The starting design was a 113-residue nanobody modelled against a four-helix bundle protein from Bacillaceae.

Target sequence: MTKVENFRSFNLYNRSTDLTMTVRQATNIYKANLTEQEISILNKNAVIIPKKIAAAISQVNMKERFKKLNEAKSTLIQLEMIMLELKKRKKIDEQSWREVDDYLMEVMKLLNGYFSWISRRKPKSK

Starting nanobody: QVQLQESGGGLVQAGGSLRLSCAASGNSVGLYSHGWYRQAPGKEREFVAAILVNGRIYYADSVKGRFTISRDNAKNTVYLQMNSLKPEDTAVYYCASLFRPYWGQGTQVTVSS

Predicted structure:
Amino acid sequence: MTKVENFRSFNLYNRSTDLTMTVRQATNIYKANLTEQEISILNKNAVIIPKKIAAAISQVNMKERFKKLNEAKSTLIQLEMIMLELKKRKKIDEQSWREVDDYLMEVMKLLNGYFSWISRRKPKSK
Amino acid sequence: QVQLQESGGGLVQAGGSLRLSCAASGNSVGLYSHGWYRQAPGKEREFVAAILVNGRIYYADSVKGRFTISRDNAKNTVYLQMNSLKPEDTAVYYCASLFRPYWGQGTQVTVSS
């Protein structure tokens, strides 16, 4: 196994599952401050992100892979928007927000790096 | 609560430019994160660009370097400057804010070759 070829996809997926767990922990700690709708949206977006990433990595068709990666990026951005609103409205504290945001930013960096890596290797199909 | 109206679409030749506007009423655009999305006929709506309340900006990879999202609090408007337009950018463009985006009519952008 080439370490570099597998590392990008496994690292991206693994960090996205860490993000899911971090969001669930924050939701559980602050659930008294959150509405049921806020809890549902947070958990849904957090769980969907690693699923979208796994679906993208498994795509052999490069056009579909880029589409799936863009969907994962959109979901990450939605999660970040939600977390920023909760912090701004003081529904979660600064430290808990920062912990989630650190994982968000790491996953975003890895996702963008994977985009760039694939784009440099992509043959033009049309 | 927040009402958003898209405008600025039209017909343009490839390589041309357009600026889309997303005018807000009710609340200030500086209080919320905003995004631009687009939908071509027969395709799903896709993410284009976002500007978050803390000023952080994101783009879809397909538009990076060509599109610029911005916010003007004095005019209570979010903009999408689209340069180097391609036929593949042809779509209805929608703006939306956080949590429960309300999809309006959008604004049509048509890029001819």
């Amino acid at each position: 196994m080439t370490k570099v070829e597998n590392f990008r996809s496994f690292n991206l997926y693994n960090r996205s599952t860490d993000l899911t767990m971090t969001v669930r922990q924050a939701t559980n700690i602050y659930k008294a401050n959150l509405t049921e709708q806020e809890i549902s949206i947070l958990n849904k977006n957090a769980v969907i992100i690693p699923k979208k990433i796994a679906a993208a990595i498994s795509q052999v068709n490069m056009k579909e892979r880029f589409k799936k990666l863009n969907e994962a990026k959109s979901t990450l951005i939605q999660l970040e928007m939600i977390m920023l609103e909760l912090k701004k409205r003081k529904k979660i504290d600064e430290q808990s927000w920062r912990e989630v945001d650190d994982y968000l930013m790491e996953v975003m960096k890895l996702l963008n790096g994977y985009f760039s890596w694939i784009s440099r290797r992509k043959p033009k199909s049309k | 609560q927040v009402q958003l109206q898209e405008s600025g679409g039209g017909l343009v030749q490839a390589g041309g430019s357009l600026r889309l506007s997303c005018a807000a009423s009710g609340n200030s655009v500086g209080l919320y994160s905003h995004g631009w999305y687009r939908q071509a006929p027969g395709k799903e709506r896709e993410f284009v660009a976002a500007i978050l309340v803390n000023g952080r900006i994101y783009y879809a990879d397909s538009v990076k370097g060509r599109f610029t999202i911005s916010r003007d609090n004095a005019k209570n408007t979010v903009y999408l400057q689209m340069n180097s337009l391609k036929p593949e950018d042809t779509a209805v463009y929608y703006c939306a804010s956080l949590f429960r985006p309300y999809w309006g009519q959008g604004t049509q952008v048509t890029v001819s070759s």

Residues are numbered sequentially along each chain, not by an antibody scheme. The nanobody lay across the target's helices, with CDR2 over the stretch from I77 to K88, CDR1 beside M81, E85 and K88, and CDR3 reaching I41 and I82. From the framework, F47 rested on the target's S74 and I77. All structures and binding outcomes here were computed, not measured. Each mutant was compared with its parent, the best design up to that point.

The first mutation, H34I, replaced a CDR1 histidine that only grazed the target's M81. It was best regarded as a predicted setback for binding. The mutant had no reliable pose, and so slight an original contact did not explain why.

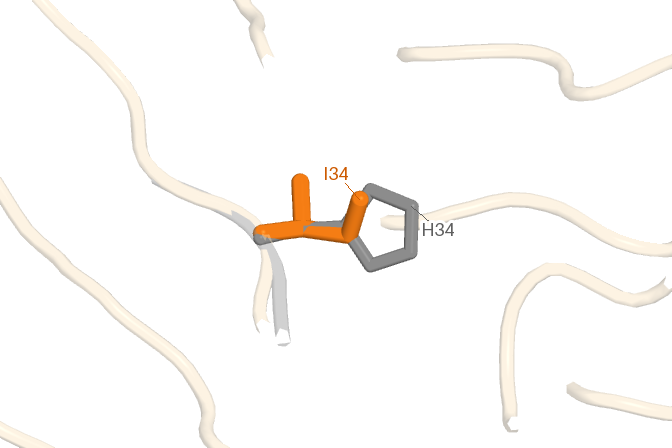
H34I laid onto the parent's pose, with no target residue near enough to draw; close-ups show old side chains in gray, new ones in orange and target residues in blue. Throughout, dashed lines are the polar contacts of just the one model drawn; the discussion ignores those that don't recur across predictions.

N54K altered a CDR2 asparagine that lay against the target's L84. Predicted affinity was lower than the parent's, and no dependable pose emerged. A long, charged lysine may have been a poor neighbor for that leucine.

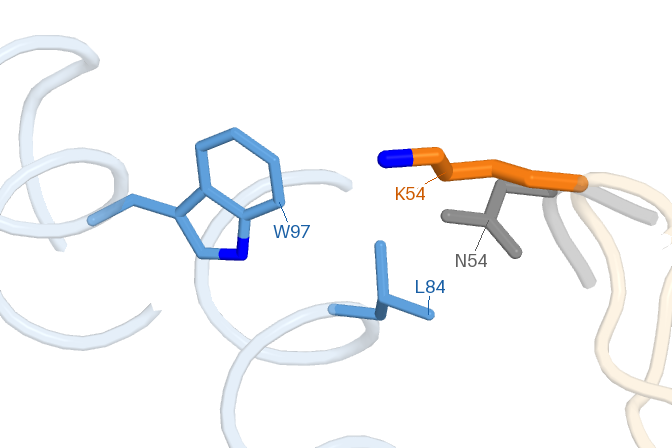
N54K beside the target's L84 and W97.

Y58R replaced a CDR2 tyrosine that touched the target's I77, E80 and M108 and hydrogen-bonded to E80. This mutant was predicted to be a far stronger binder and became the parent. Arginine kept the contacts with I77 and M108 and formed a salt bridge with E80, so it probably gained by pairing charges while preserving the packing. An unfavorable approach of binder K43 to target K63 also disappeared.

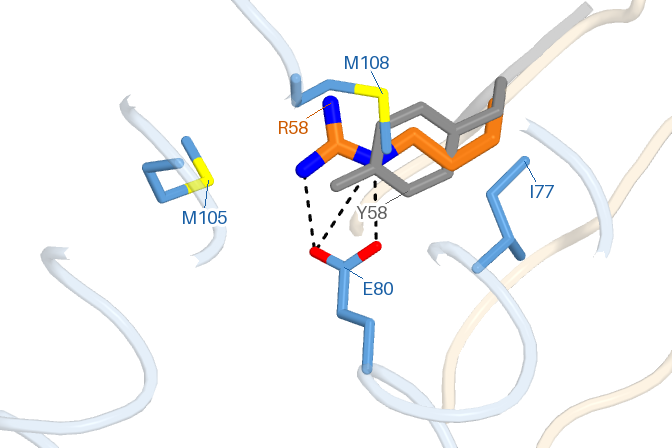
Y58R with the target's I77, E80, M105 and M108.

G30S and R58Y together changed a CDR1 glycine at the fringe of the target's K88 and removed the arginine paired with E80. They greatly weakened predicted binding, and the mutant could not be placed with confidence. Losing the salt bridge was a plausible cause, though the serine may have contributed.

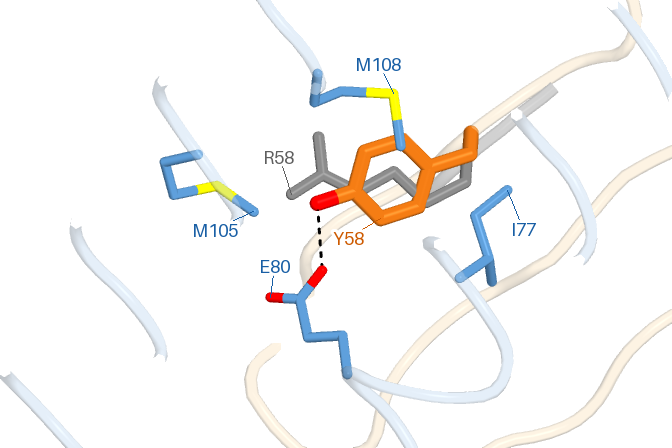
R58Y with the target's I77, E80, M105 and M108.

V53I and L98G came as a pair. In CDR2, V53 had touched the target's L84 and K88, while L98 in CDR3 had covered M81, I82 and E85. The pair amounted to a predicted upgrade, and both were carried forward. I53 lay against E85 and K88, whereas G98 only brushed M81. Isoleucine may have fitted the target better, or glycine may have let CDR3 settle, but their effects were not separated.

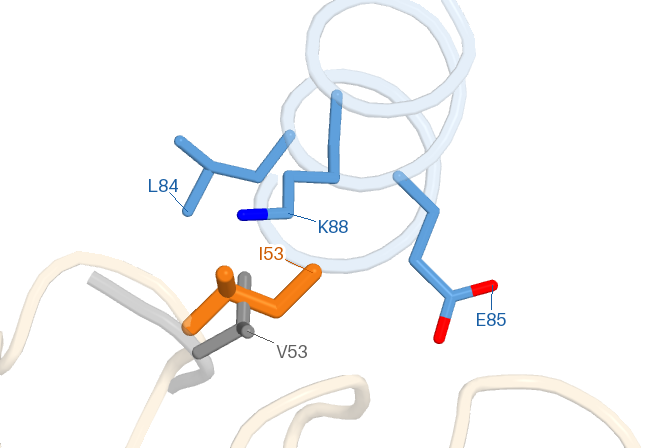
V53I with the target's L84, E85 and K88.

L31Y and L52P replaced a CDR1 leucine then scarcely touching the target's K88 and a CDR2 leucine seated on E80, M81 and L84. Computed affinity fell far below the parent's, and no credible pose was found. Proline could have disrupted both the packing and the backbone of CDR2, although the bulky tyrosine could also have been responsible.

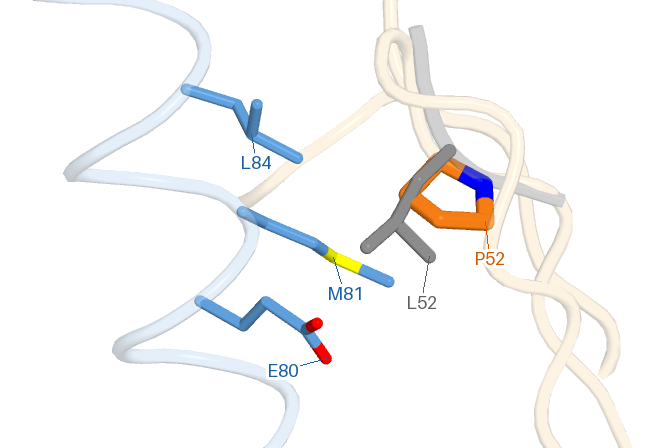
L52P laid onto the parent's pose, with the target's E80, M81 and L84.

H34I was then tried on the current parent, where the histidine had no lasting contact with the target. This time the mutant was a stronger predicted binder, and it was kept. Isoleucine made no lasting contact either, so any benefit was presumably indirect, perhaps through support of the nearby loops. The same mutation had given opposite results in two backgrounds.

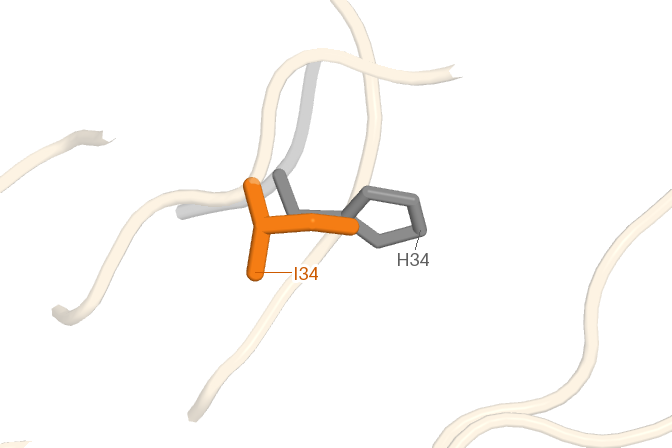
H34I, with no target residue near enough to draw.

P101D changed a CDR3 proline that made no persistent target contact. It strengthened predicted binding and was retained. The aspartate hydrogen-bonded to the target's Q37, the backbone of binder G98 bonded to Q78 and E85, and binder D61 regained a salt bridge with K73. Meanwhile R58 lost its contact with M108, and F99 its backbone bond to Q78. Removing the rigid proline probably let the loop reseat itself, as well as supplying a polar partner for Q37.

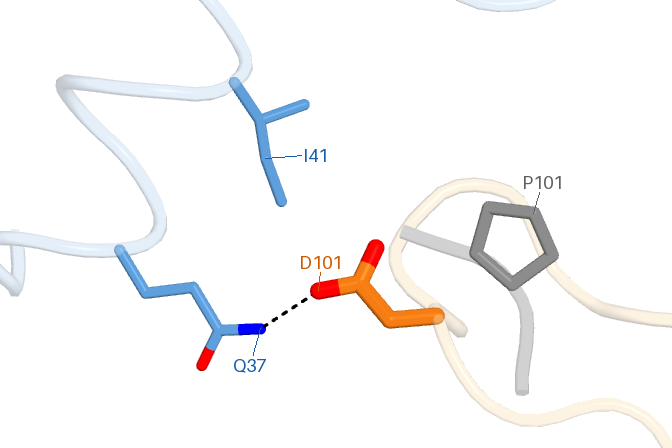
P101D with the target's Q37 and I41, the parent laid onto the mutant's pose.

R58E and S97M reversed the charge of the arginine that met the target's I77 and E80, and enlarged a CDR3 serine that skimmed M81 and E85. The result was a large predicted downgrade. E58 found a salt bridge with K73, a hydrogen bond to N112 and packing on I77 and M108, but M97 made no steady contact. The pairing with E80 was gone, I53 left E85 and K88, and binder R56 lost its bridge to the target's D101. Binder R100 also neared the like-charged R89. The new contacts apparently could not offset these costs, which could not be assigned to one mutation.

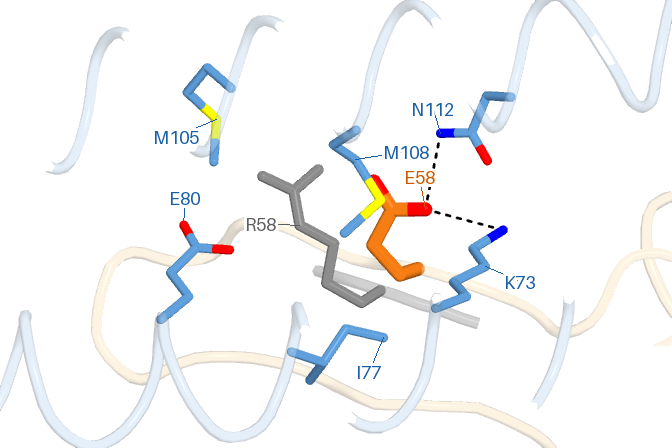
R58E with the target's K73, I77, E80, M105, M108 and N112.

S33G removed a small CDR1 side chain that rested on the target's M81. Affinity was predicted to be lower than the parent's. The glycine backbone hydrogen-bonded to E85 and R58 returned to M108, but position 33 no longer packed against M81. That close fit seemed to be worth more than the gains.

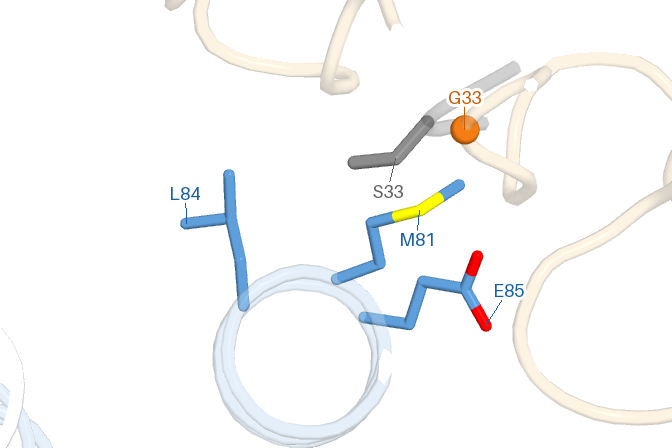
S33G with the target's M81, L84 and E85.

L31G and G35E replaced the leucine now resting on the target's K88 and a CDR1 glycine that hardly reached M81. This mutant was modelled as a far weaker binder. G31 nearly lost K88, while E35 pressed against M81. The framework gained hydrogen bonds to S74 and N70, but binder K43 approached K63 again, I53 left E85, and G98 lost both backbone bonds. A charged side chain against the methionine may have displaced the loops, and the missing leucine may have added to the loss.

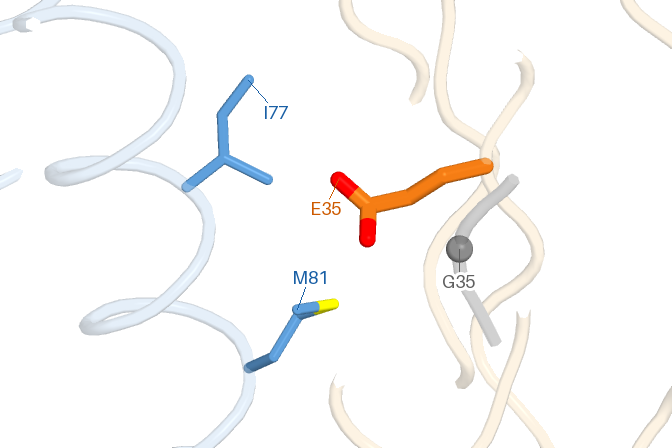
G35E with the target's I77 and M81.

G98A added a methyl group to the CDR3 glycine whose backbone bonded to the target's Q78 and E85. It left predicted binding about unchanged, and the parent kept its glycine. Alanine held the bond to Q78, lost the one to E85 and gained packing on M81 and I82, apparently an even trade.

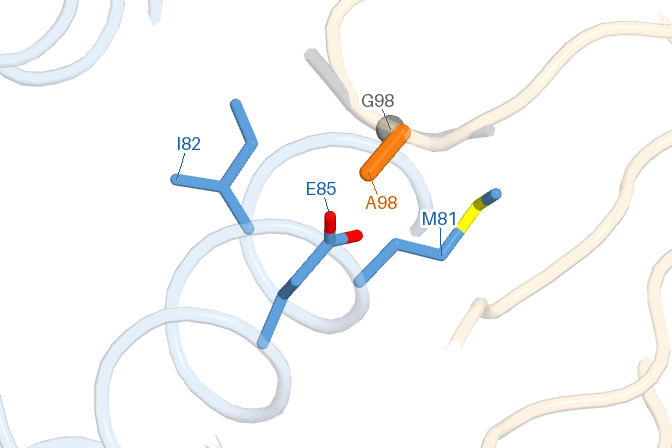
G98A with the target's M81, I82 and E85.

G98K put a lysine in place of the same backbone-bonded glycine. It ranked as a severe downgrade in predicted binding, with no trustworthy pose. Although the acidic E85 was nearby, a long, charged side chain probably fitted badly against the nonpolar M81 and I82.

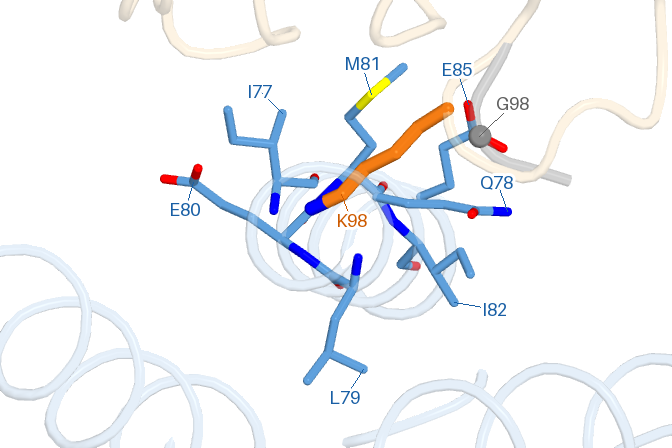
G98K laid onto the parent's pose, with the target's I77, Q78, L79, E80, M81, I82 and E85.

S33T and G35S slightly enlarged two CDR1 residues, the serine on the target's M81 and the glycine at its margin. Predicted affinity was far lower than the parent's. T33 still touched M81, but S35 had no stable contact. G98 lost both backbone bonds, F99 left L86, and binder K64 neared the target's K73. Extra bulk here may have shifted CDR3.

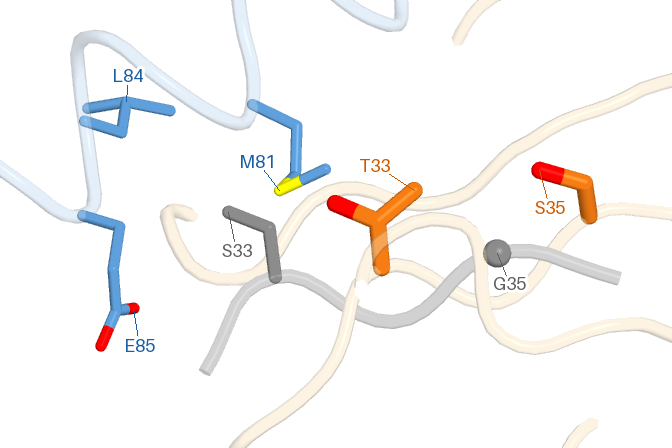
S33T and G35S with the target's M81, L84 and E85.

S33T alone isolated the change to the serine resting on M81. It too was a much weaker predicted binder, so G35S was not needed for a large loss. Threonine touched M81 and E85 and made a backbone bond to E85. Binder A50 also reached M81, and binder E44 moved away from the like-charged E71. These seemingly favorable contacts did not explain the result, though the branched side chain may have strained a tight site.

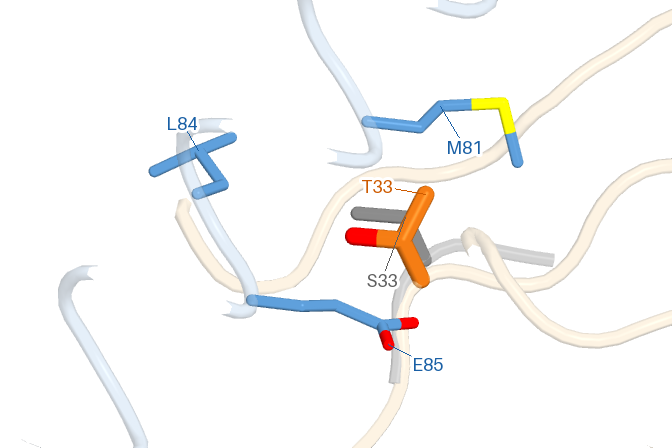
S33T with the target's M81, L84 and E85.

S33D and G35S again changed the serine and glycine beside M81. They sharply weakened predicted binding, and no convincing pose was obtained. Aspartate would have brought a negative charge next to the methionine and the acidic E85, a likely mismatch, although its effect was not separated from that of G35S.

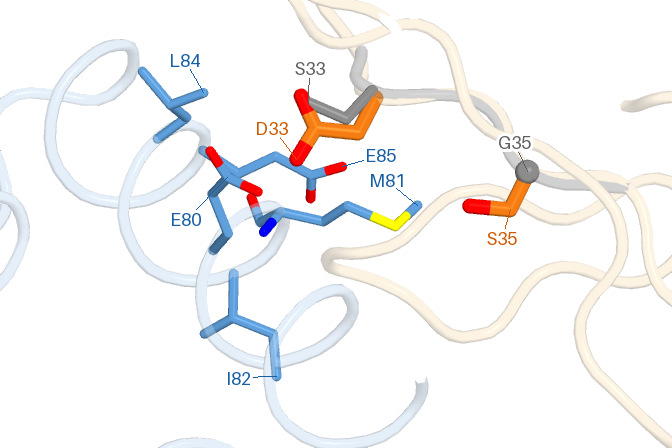
S33D and G35S laid onto the parent's pose, with the target's E80, M81, I82, L84 and E85.

The best design overall carried H34I, V53I, Y58R, L98G and P101D. It was predicted to bind far better than the starting nanobody, and its modelled interface was a confident one.

Final nanobody: QVQLQESGGGLVQAGGSLRLSCAASGNSVGLYSIGWYRQAPGKEREFVAAILINGRIRYADSVKGRFTISRDNAKNTVYLQMNSLKPEDTAVYYCASGFRDYWGQGTQVTVSS

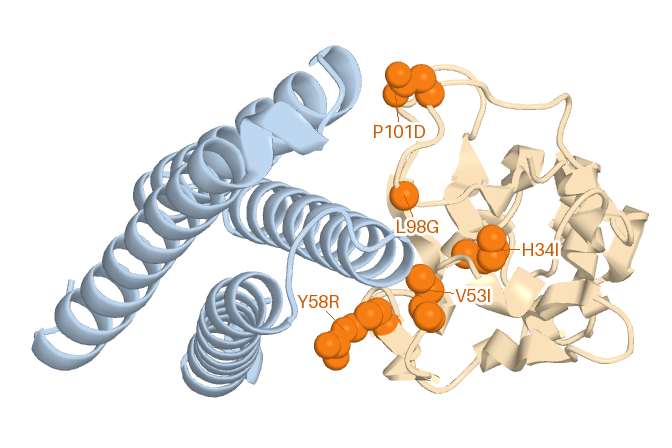
The final complex, with the target in pale blue, the binder in pale orange and the side chains that differ from the start as orange spheres.

The predictions favored a binder that covered the target's nonpolar patch and paired with the charges around it. Hydrophobic binder residues supplied the cover, with F47 on I77, L52 on M81 and L84, I53 and L31 toward K88, and F99 on I41, I82 and L86. Arginine at 58, the clearest single gain, joined R56 in pairing with the target's E80, while binder D61 met K73.

Near the target's M81, the predictions favored small side chains. Serine was the best residue tried at binder position 33, glycine or alanine served at 98, and no mutant that replaced G35 improved. Aspartate at binder position 101 reached Q37, and isoleucine at 34 helped only in the later background. The changes to avoid were lysine at 54 or 98, glycine or threonine at 33 and, on the evidence of double mutants, giving up R58 or L52 or placing acidic residues at 33 or 35. Additional contacts alone were no guarantee of better predicted binding.